Designing a minibinder against a DUF6948 protein

The target is a DUF6948 domain-containing protein from Alphaproteobacteria, possibly just one domain of it: MSNLDKLTIGEARQLASLFSGALPAQPASGSIQPGARVIVRSRDAGVQYGVLEGYEGSTVHLRDARQMWSWTAAQGGTLIDCARHGVSAGKFSDKADAVTVIGACAIIAVHADAVDSLESRKWK

The starting design is a minibinder of 66 residues: DEYFRFIRLDPLKDKDGKTYYLYVFKEDNGNYLYIVVDAETGDVFAAFFDIDDEEAEEFLKEFGFQ

Computed backbone of the complex, before any changes:
Amino acid sequence: MSNLDKLTIGEARQLASLFSGALPAQPASGSIQPGARVIVRSRDAGVQYGVLEGYEGSTVHLRDARQMWSWTAAQGGTLIDCARHGVSAGKFSDKADAVTVIGACAIIAVHADAVDSLESRKWK
Amino acid sequence: DEYFRFIRLDPLKDKDGKTYYLYVFKEDNGNYLYIVVDAETGDVFAAFFDIDDEEAEEFLKEFGFQ
């Protein structure tokens, strides 16, 4: 890049397209793309775990999604830790076939190591 | 009207010491887009959007970055 203050639209789209669905070298694990398992935080609707169907702006469409009403990361204490290591406790809703999250502010890729615990939580 | 102005590329660490690259873009409306890339694999690990000036630094700490 010849000027760090400014990119062309094409250059900015190339850098940002890592998020917007450029063909990944590595599907699913550690990468955000349709079909990947993700944790989505919204400003108004809490935290959701599910399979990414797509998104437009801050509106995110998930399938097989569950609300993470409460959660304890298996290691550490943050949502990043939940996505990397899974959870050791938490109240998660039953899966909904489809959930649309309005006002999402974060999408975090779920690593394969975290999937089993995120899938096994129950409401109780 | 949907392009991003690249602001900077920062190193970024989580609380476990794992390293990332933080790509910071700014939209015409004044909000930020943060793209967090795993430094070892190059994968996009997380994206944060609609971040205003007041949220910028503290927002990532809430998610476990330093």

The site combines a strand edge with nearby helices and loops. The binder's fourth strand pairs with that edge, as Phe45, Ala47 and Phe49 form backbone hydrogen bonds with target Ala109, Ile107 and Cys105, respectively. Its other strands meet the target helix bearing Ala12, Leu15, Ala16 and Phe19, while its own helix reaches target Arg41 and Leu79. All structures and binding effects here are computed rather than measured, and may be mistaken.

Round 1 combines Asn31Arg and Ala47Ile, and the pair is predicted to strengthen binding. Binder position 31, on the third strand, has no lasting contact before or after. Position 47 keeps its backbone bond to target Ile107, but its side chain trades target Phe19 for Ile32. The binder also shifts, bringing its Tyr3 against target Lys6 and Thr8 and pairing the backbone of its Phe4 with target Leu7. This round alone cannot divide the credit. Both replacements enter the running best.

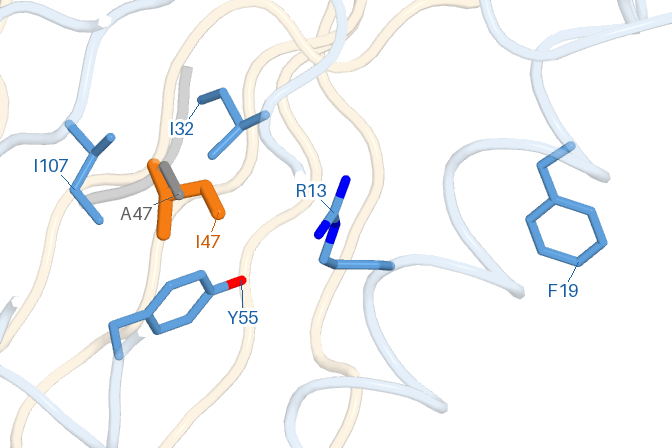
Ala47Ile, with the old side chain gray, the new one orange, and target residues including Phe19, Ile32 and Ile107 blue. Throughout, dashed lines are the polar contacts of just the one model drawn; the text follows the consensus of the predictions, so the two can differ.

Round 2 tries Tyr21Glu, which ranks about level with the running best and is not kept. On the second strand, the tyrosine rests against target Ser20, whereas glutamate only grazes Phe19 and Ser20. New packing elsewhere, including binder Phe49 against target Ile9, may offset the loss.

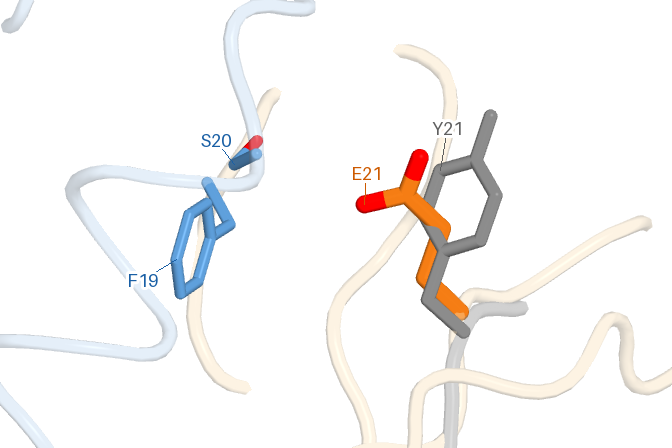
Tyr21Glu beside target Phe19 and Ser20.

In round 3, Glu40Gln leaves predicted affinity essentially unchanged. Neither side chain engages the target from this loop, which probably explains why removing the charge matters little. Glu40 stays.

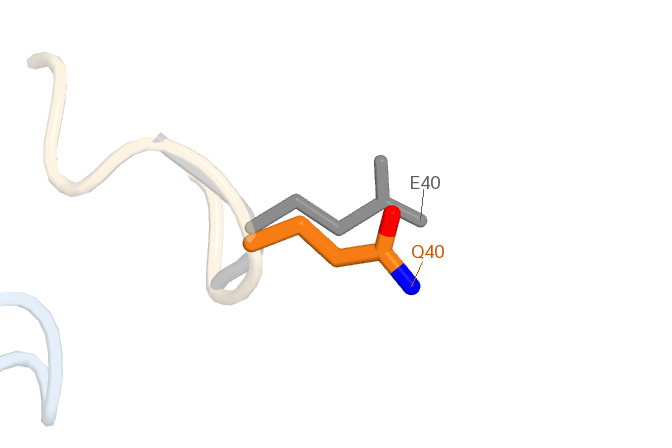
Glu40Gln, with no target residue near enough to draw.

Round 4 makes Tyr20Trp, and the design ranks lower. Either ring on this part of the second strand only brushes target Arg84. Farther away, binder Phe63 loses its packing against target Arg41 and its backbone hydrogen bond to Thr78, although other helix residues pick up contacts with both. The larger ring may disturb the fit indirectly, and Tyr20 is retained.

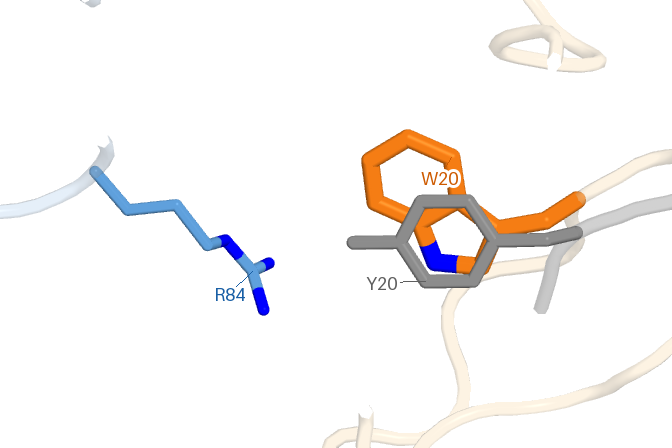
Tyr20Trp next to target Arg84.

Ile51Gln, in round 5, is predicted to weaken binding and is set aside. Isoleucine on the fourth strand lightly touches target Arg43, and glutamine adds only a similarly faint contact with Cys105. Binder Phe63 loses target Ala106 while binder Phe49 gains Ala104, so the contacts offer no clear cause.

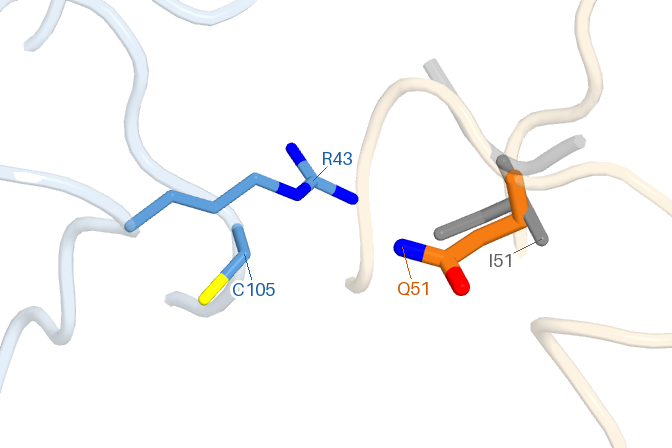
Ile51Gln with target Arg43 and Cys105.

Round 6 tests Leu33Val, with no appreciable change in rank. Leucine reaches from the third strand to target Ile9, and the shorter valine loses that contact. A backbone bond between binder Phe6 and target Leu4 also goes. These losses appear tolerable, but the running best keeps leucine.

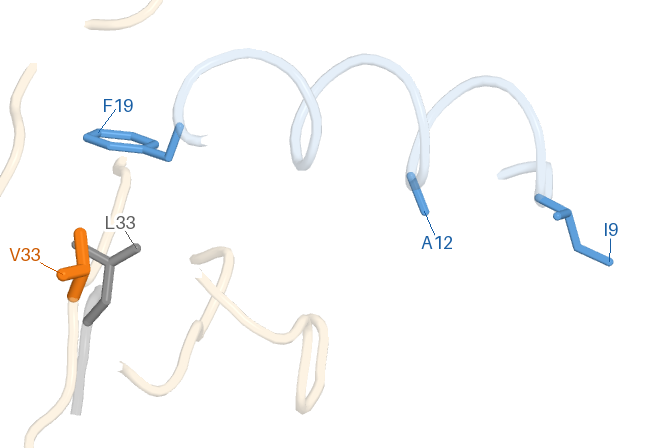
Leu33Val with target Ile9, Ala12 and Phe19.

Round 7 introduces Phe4Tyr, which is predicted to boost binding. Both residues on the first strand pair with the backbone of target Leu7 and lie against Thr8 and Ile9. The added hydroxyl shows no hydrogen bond to the target, but binder Val44 now meets target Arg13, so a small adjustment in seating may be responsible. Tyr4 is carried forward.

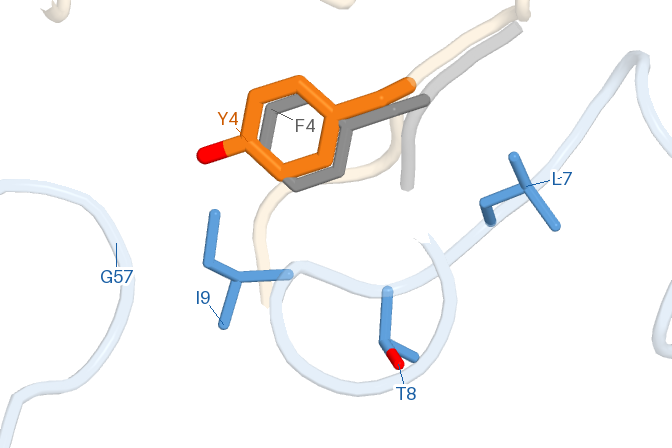
Phe4Tyr among target Leu7, Thr8, Ile9 and Gly57.

With Ala46Leu in round 8, predicted affinity is far lower. Alanine sits within the paired fourth strand and faces target Ile108. Leucine finds no further partner, while binder Phe63 loses its backbone bond to target Thr78 and binder Arg31 approaches the similarly positive target Arg43. The extra bulk plausibly disrupts a close fit. Ala46 remains.

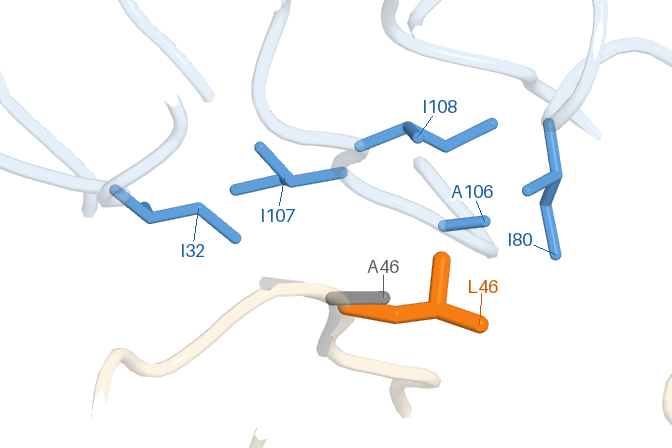
Ala46Leu with target residues including Ile80, Ile107 and Ile108.

Round 9 makes Asp1Ser, and the design ranks higher. The replacement removes a negative charge at the binder's amino terminus, but neither residue holds a contact with the target, so the contacts leave the gain unexplained. Ser1 joins the running best.

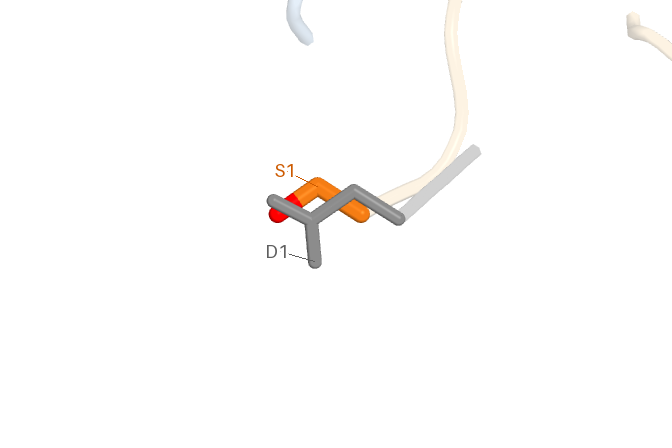
Asp1Ser, with no target residue within drawing distance.

Round 10 pairs Asp43Phe with Phe48Leu, and together they are predicted to diminish binding sharply. In the loop before the fourth strand, Phe43 keeps the contact with target Ser31 and adds Gly30. On the strand, Leu48 only skims target Cys105 and Ala106, where the ring had packed against Ala106. Losing that aromatic surface is a plausible cause, though the two effects cannot be separated. Neither replacement is kept.

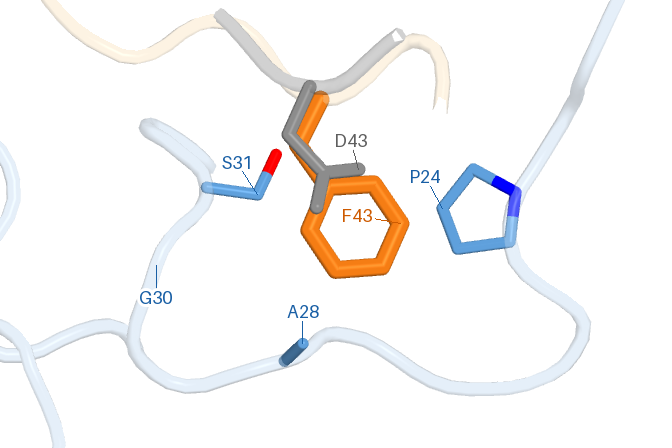
Asp43Phe near target Pro24, Ala28, Gly30 and Ser31.

In round 11, Ala46Met and Ile47Met together rank far worse, and both are dropped. Each methionine retains the old contacts and reaches further, Met46 to target Ile80 and Met47 to target Ile9. Meanwhile binder Phe6 loses target Leu15 and binder Phe49 loses target Tyr55. Crowding along the paired strand would agree with the Ala46Leu result, but either replacement could be responsible.

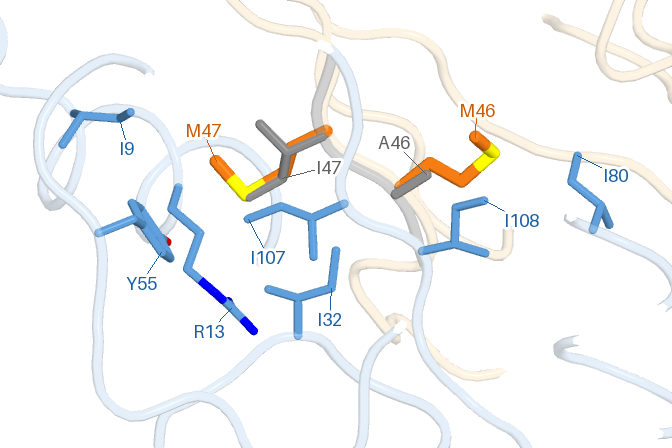
Ala46Met and Ile47Met amid target residues including Ile9, Ile32, Ile80 and Ile108.

Phe45Leu, in round 12, is predicted to weaken binding greatly. The backbone bond to target Ala109 survives, but leucine loses the ring's packing against target Ile80, Arg84 and Ile108. Binder Phe63 also gives up its backbone bond to target Thr78. These losses may be costly in combination, with too little gained elsewhere to compensate. Phe45 stays.

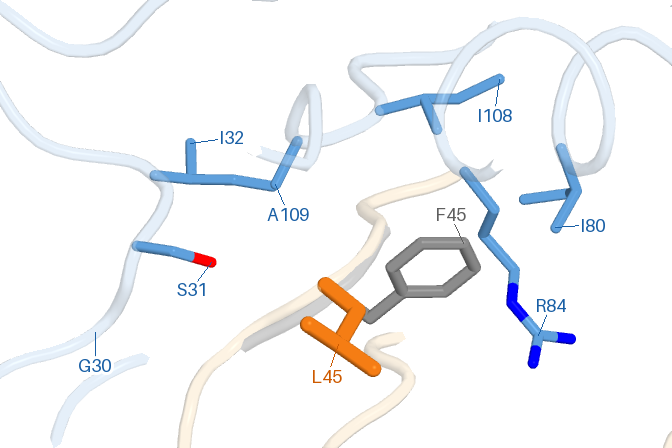
Phe45Leu with target residues including Ile80, Arg84, Ile108 and Ala109.

Round 13 tries Phe49Tyr, and predicted affinity is much lower. Phenylalanine lies against target Tyr55, Gly57, Ser58 and Ile107. Tyrosine preserves the strand pairing, adds a hydrogen bond to the backbone of target Gly57 and gains packing with Ile9 and Cys105, but leaves Tyr55. Accommodating a polar hydroxyl may cost more than the new bond returns. The replacement is discarded.

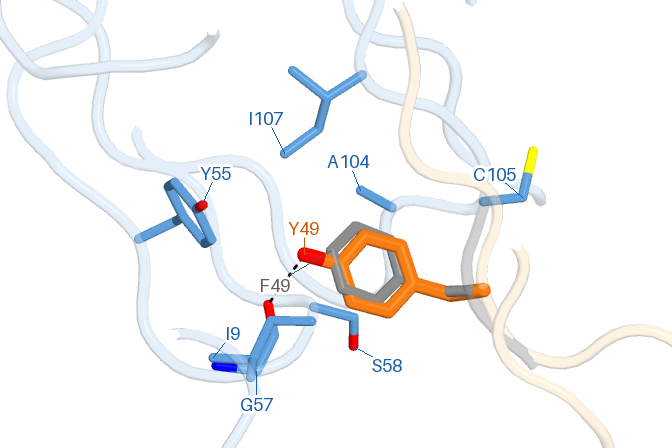
Phe49Tyr with target residues including Tyr55, Gly57, Ser58 and Cys105.

Round 14 introduces Ile35Gln, which ranks far lower and is not adopted. From the third strand, isoleucine covers Ala12, Arg13 and Ala16 on the target helix. Glutamine contacts target Ile9 instead, and the binder's first strand loses contacts, including the backbone bond from Phe6 to target Leu4. A polar amide seems poorly suited to this alanine-rich face.

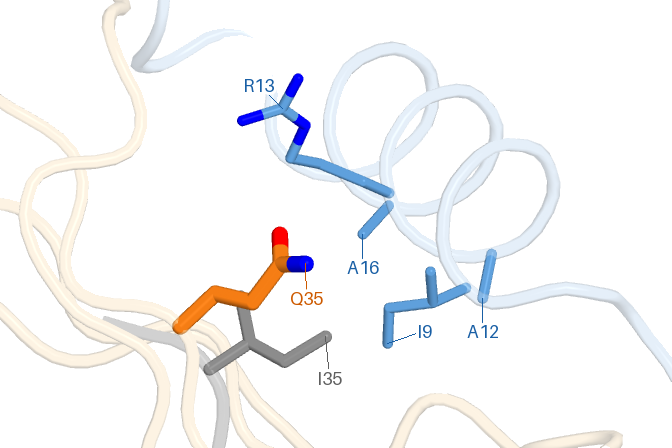
Ile35Gln beside target Ile9, Ala12, Arg13 and Ala16.

In round 15, Phe45Pro ranks about the same as the running best. Like leucine, proline keeps the backbone bond to target Ala109 and loses the ring's packing, so that loss alone cannot explain round 12. Here new backbone hydrogen bonds link binder Val44 to target Ser31 and binder Phe63 to target Arg84. These, or proline's constrained backbone, may compensate. The running best keeps Phe45.

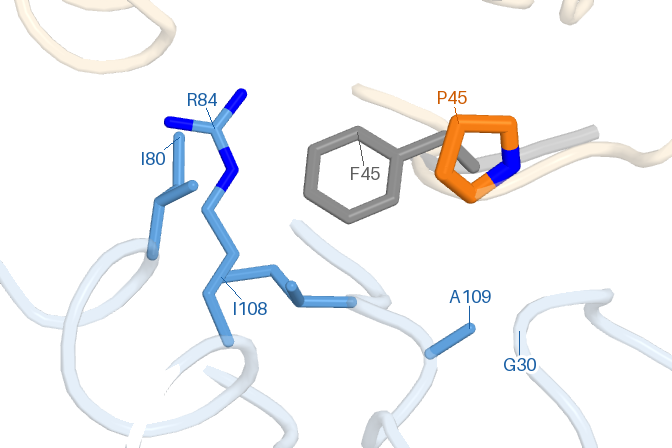
Phe45Pro with target Gly30, Ile80, Arg84, Ile108 and Ala109.

Lys18Arg, in round 16, is predicted to leave binding much as it is. Both side chains extend from the second strand to lie along target Arg84, and both put a positive charge beside it. The chemistry hardly changes, and Lys18 is retained.

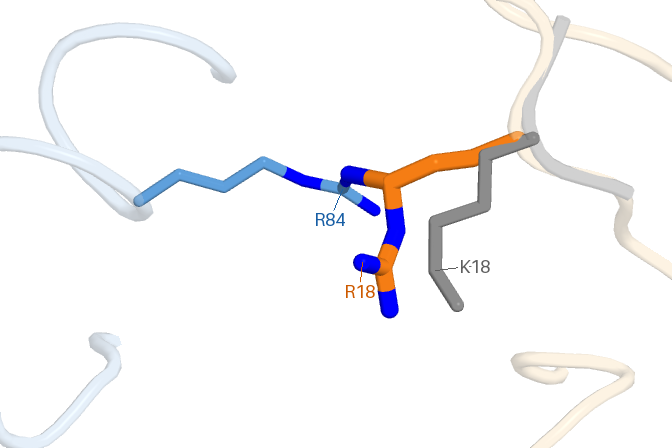
Lys18Arg alongside target Arg84.

Round 17 makes Asp14Asn, which is predicted to diminish binding substantially. This first-strand aspartate forms a salt bridge with target Arg84 in the starting design, but in the running best it merely grazes target Ile80. Asparagine has no persistent contact, and binder Phe49 loses target Tyr55. The charge may matter, though these contacts do not account for so large a drop. Asp14 stays.

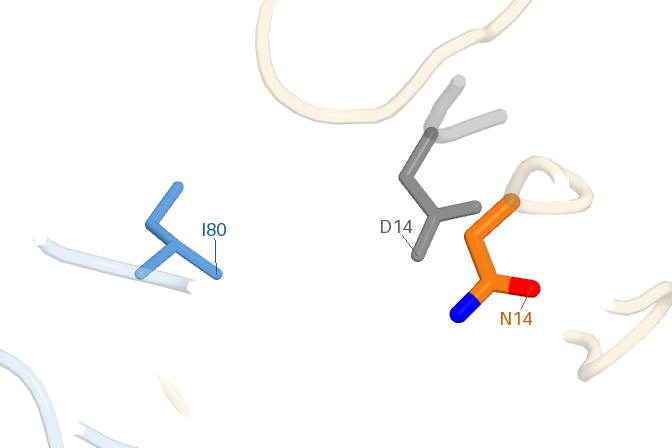
Asp14Asn near target Ile80.

Round 18 combines Asp43Phe and Phe49Pro, and the design ranks far worse. Binder Phe43 spreads over target Ala28, Gly30 and Ser31. Binder Pro49 loses the packing against target Tyr55 and Ile107 as well as the backbone bond to Cys105. Proline has no amide hydrogen to donate, making broken strand pairing a likely contributor, although Asp43Phe is not tested alone. Both are rejected.

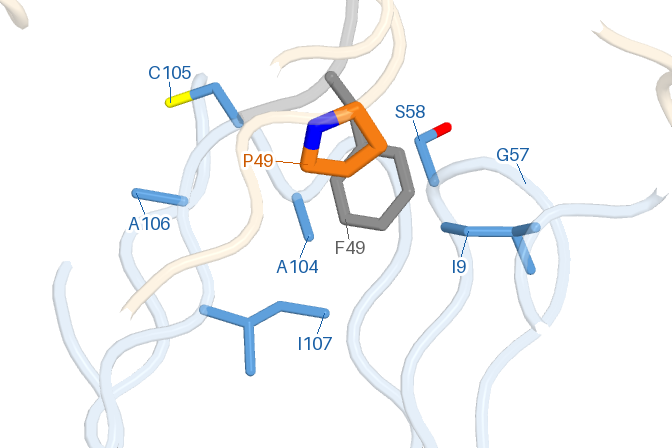
Phe49Pro with target residues including Gly57, Ser58, Cys105 and Ile107.

Round 19 tests the reversion Ile47Ala, and predicted affinity is far lower. Alanine maintains the backbone bond to target Ile107 but no longer reaches target Ile32 and Tyr55, and binder Tyr3 and Phe6 lose contacts near the target's amino terminus. Because binder Arg31 is still present, this isolates the value of Ile47 and suggests that it contributes to the gain in round 1. Isoleucine remains.

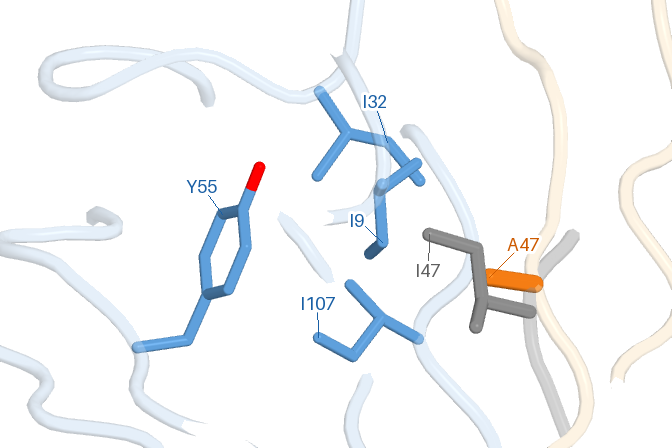
Ile47Ala among target Ile9, Ile32, Tyr55 and Ile107.

The best design overall comes from round 9 and carries Asp1Ser, Phe4Tyr, Asn31Arg and Ala47Ile. It ranks far better than the start, and its interface is predicted with confidence.

Its sequence is: SEYYRFIRLDPLKDKDGKTYYLYVFKEDNGRYLYIVVDAETGDVFAIFFDIDDEEAEEFLKEFGFQ

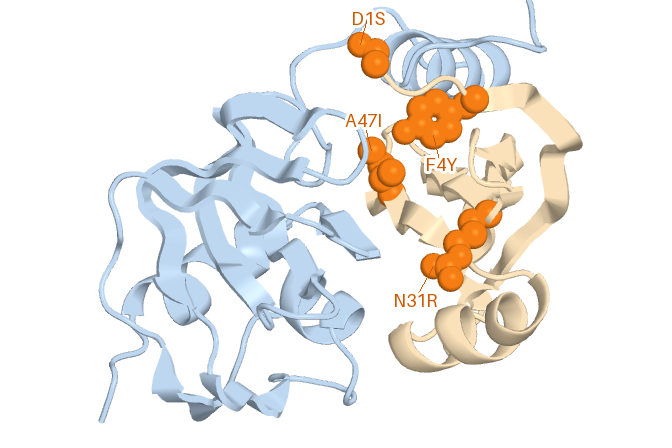
The whole final complex, with the target pale blue, the binder pale orange and the side chains that differ from the start as orange spheres.

Against this target, the predictions favor a binder strand paired with the backbone of Cys105, Ile107 and Ala109, bearing closely fitted nonpolar side chains. On the binder, that means a small alanine at 46 facing target Ile108, a branched isoleucine at 47 reaching target Ile32 and Tyr55, and phenylalanine rather than tyrosine at 49. Position 45 accepts phenylalanine or proline but not leucine. Phe48 looks worth keeping, though the evidence comes from a paired replacement.

Beyond that strand, the predictions favor hydrophobic Ile35 against the target helix and Tyr4 on a first strand that pairs with the target's amino-terminal segment. They also prefer binder Ser1, Asp14, Tyr20 and Ile51 to the alternatives tried, for reasons the contacts leave unclear, while positions 18, 21, 33 and 40 tolerate the changes tested. They disfavor bulk at 46, trimming 47, added polarity at 35 or 49, and probably a proline that interrupts pairing at 49. Additional contacts alone are no assurance of higher predicted affinity.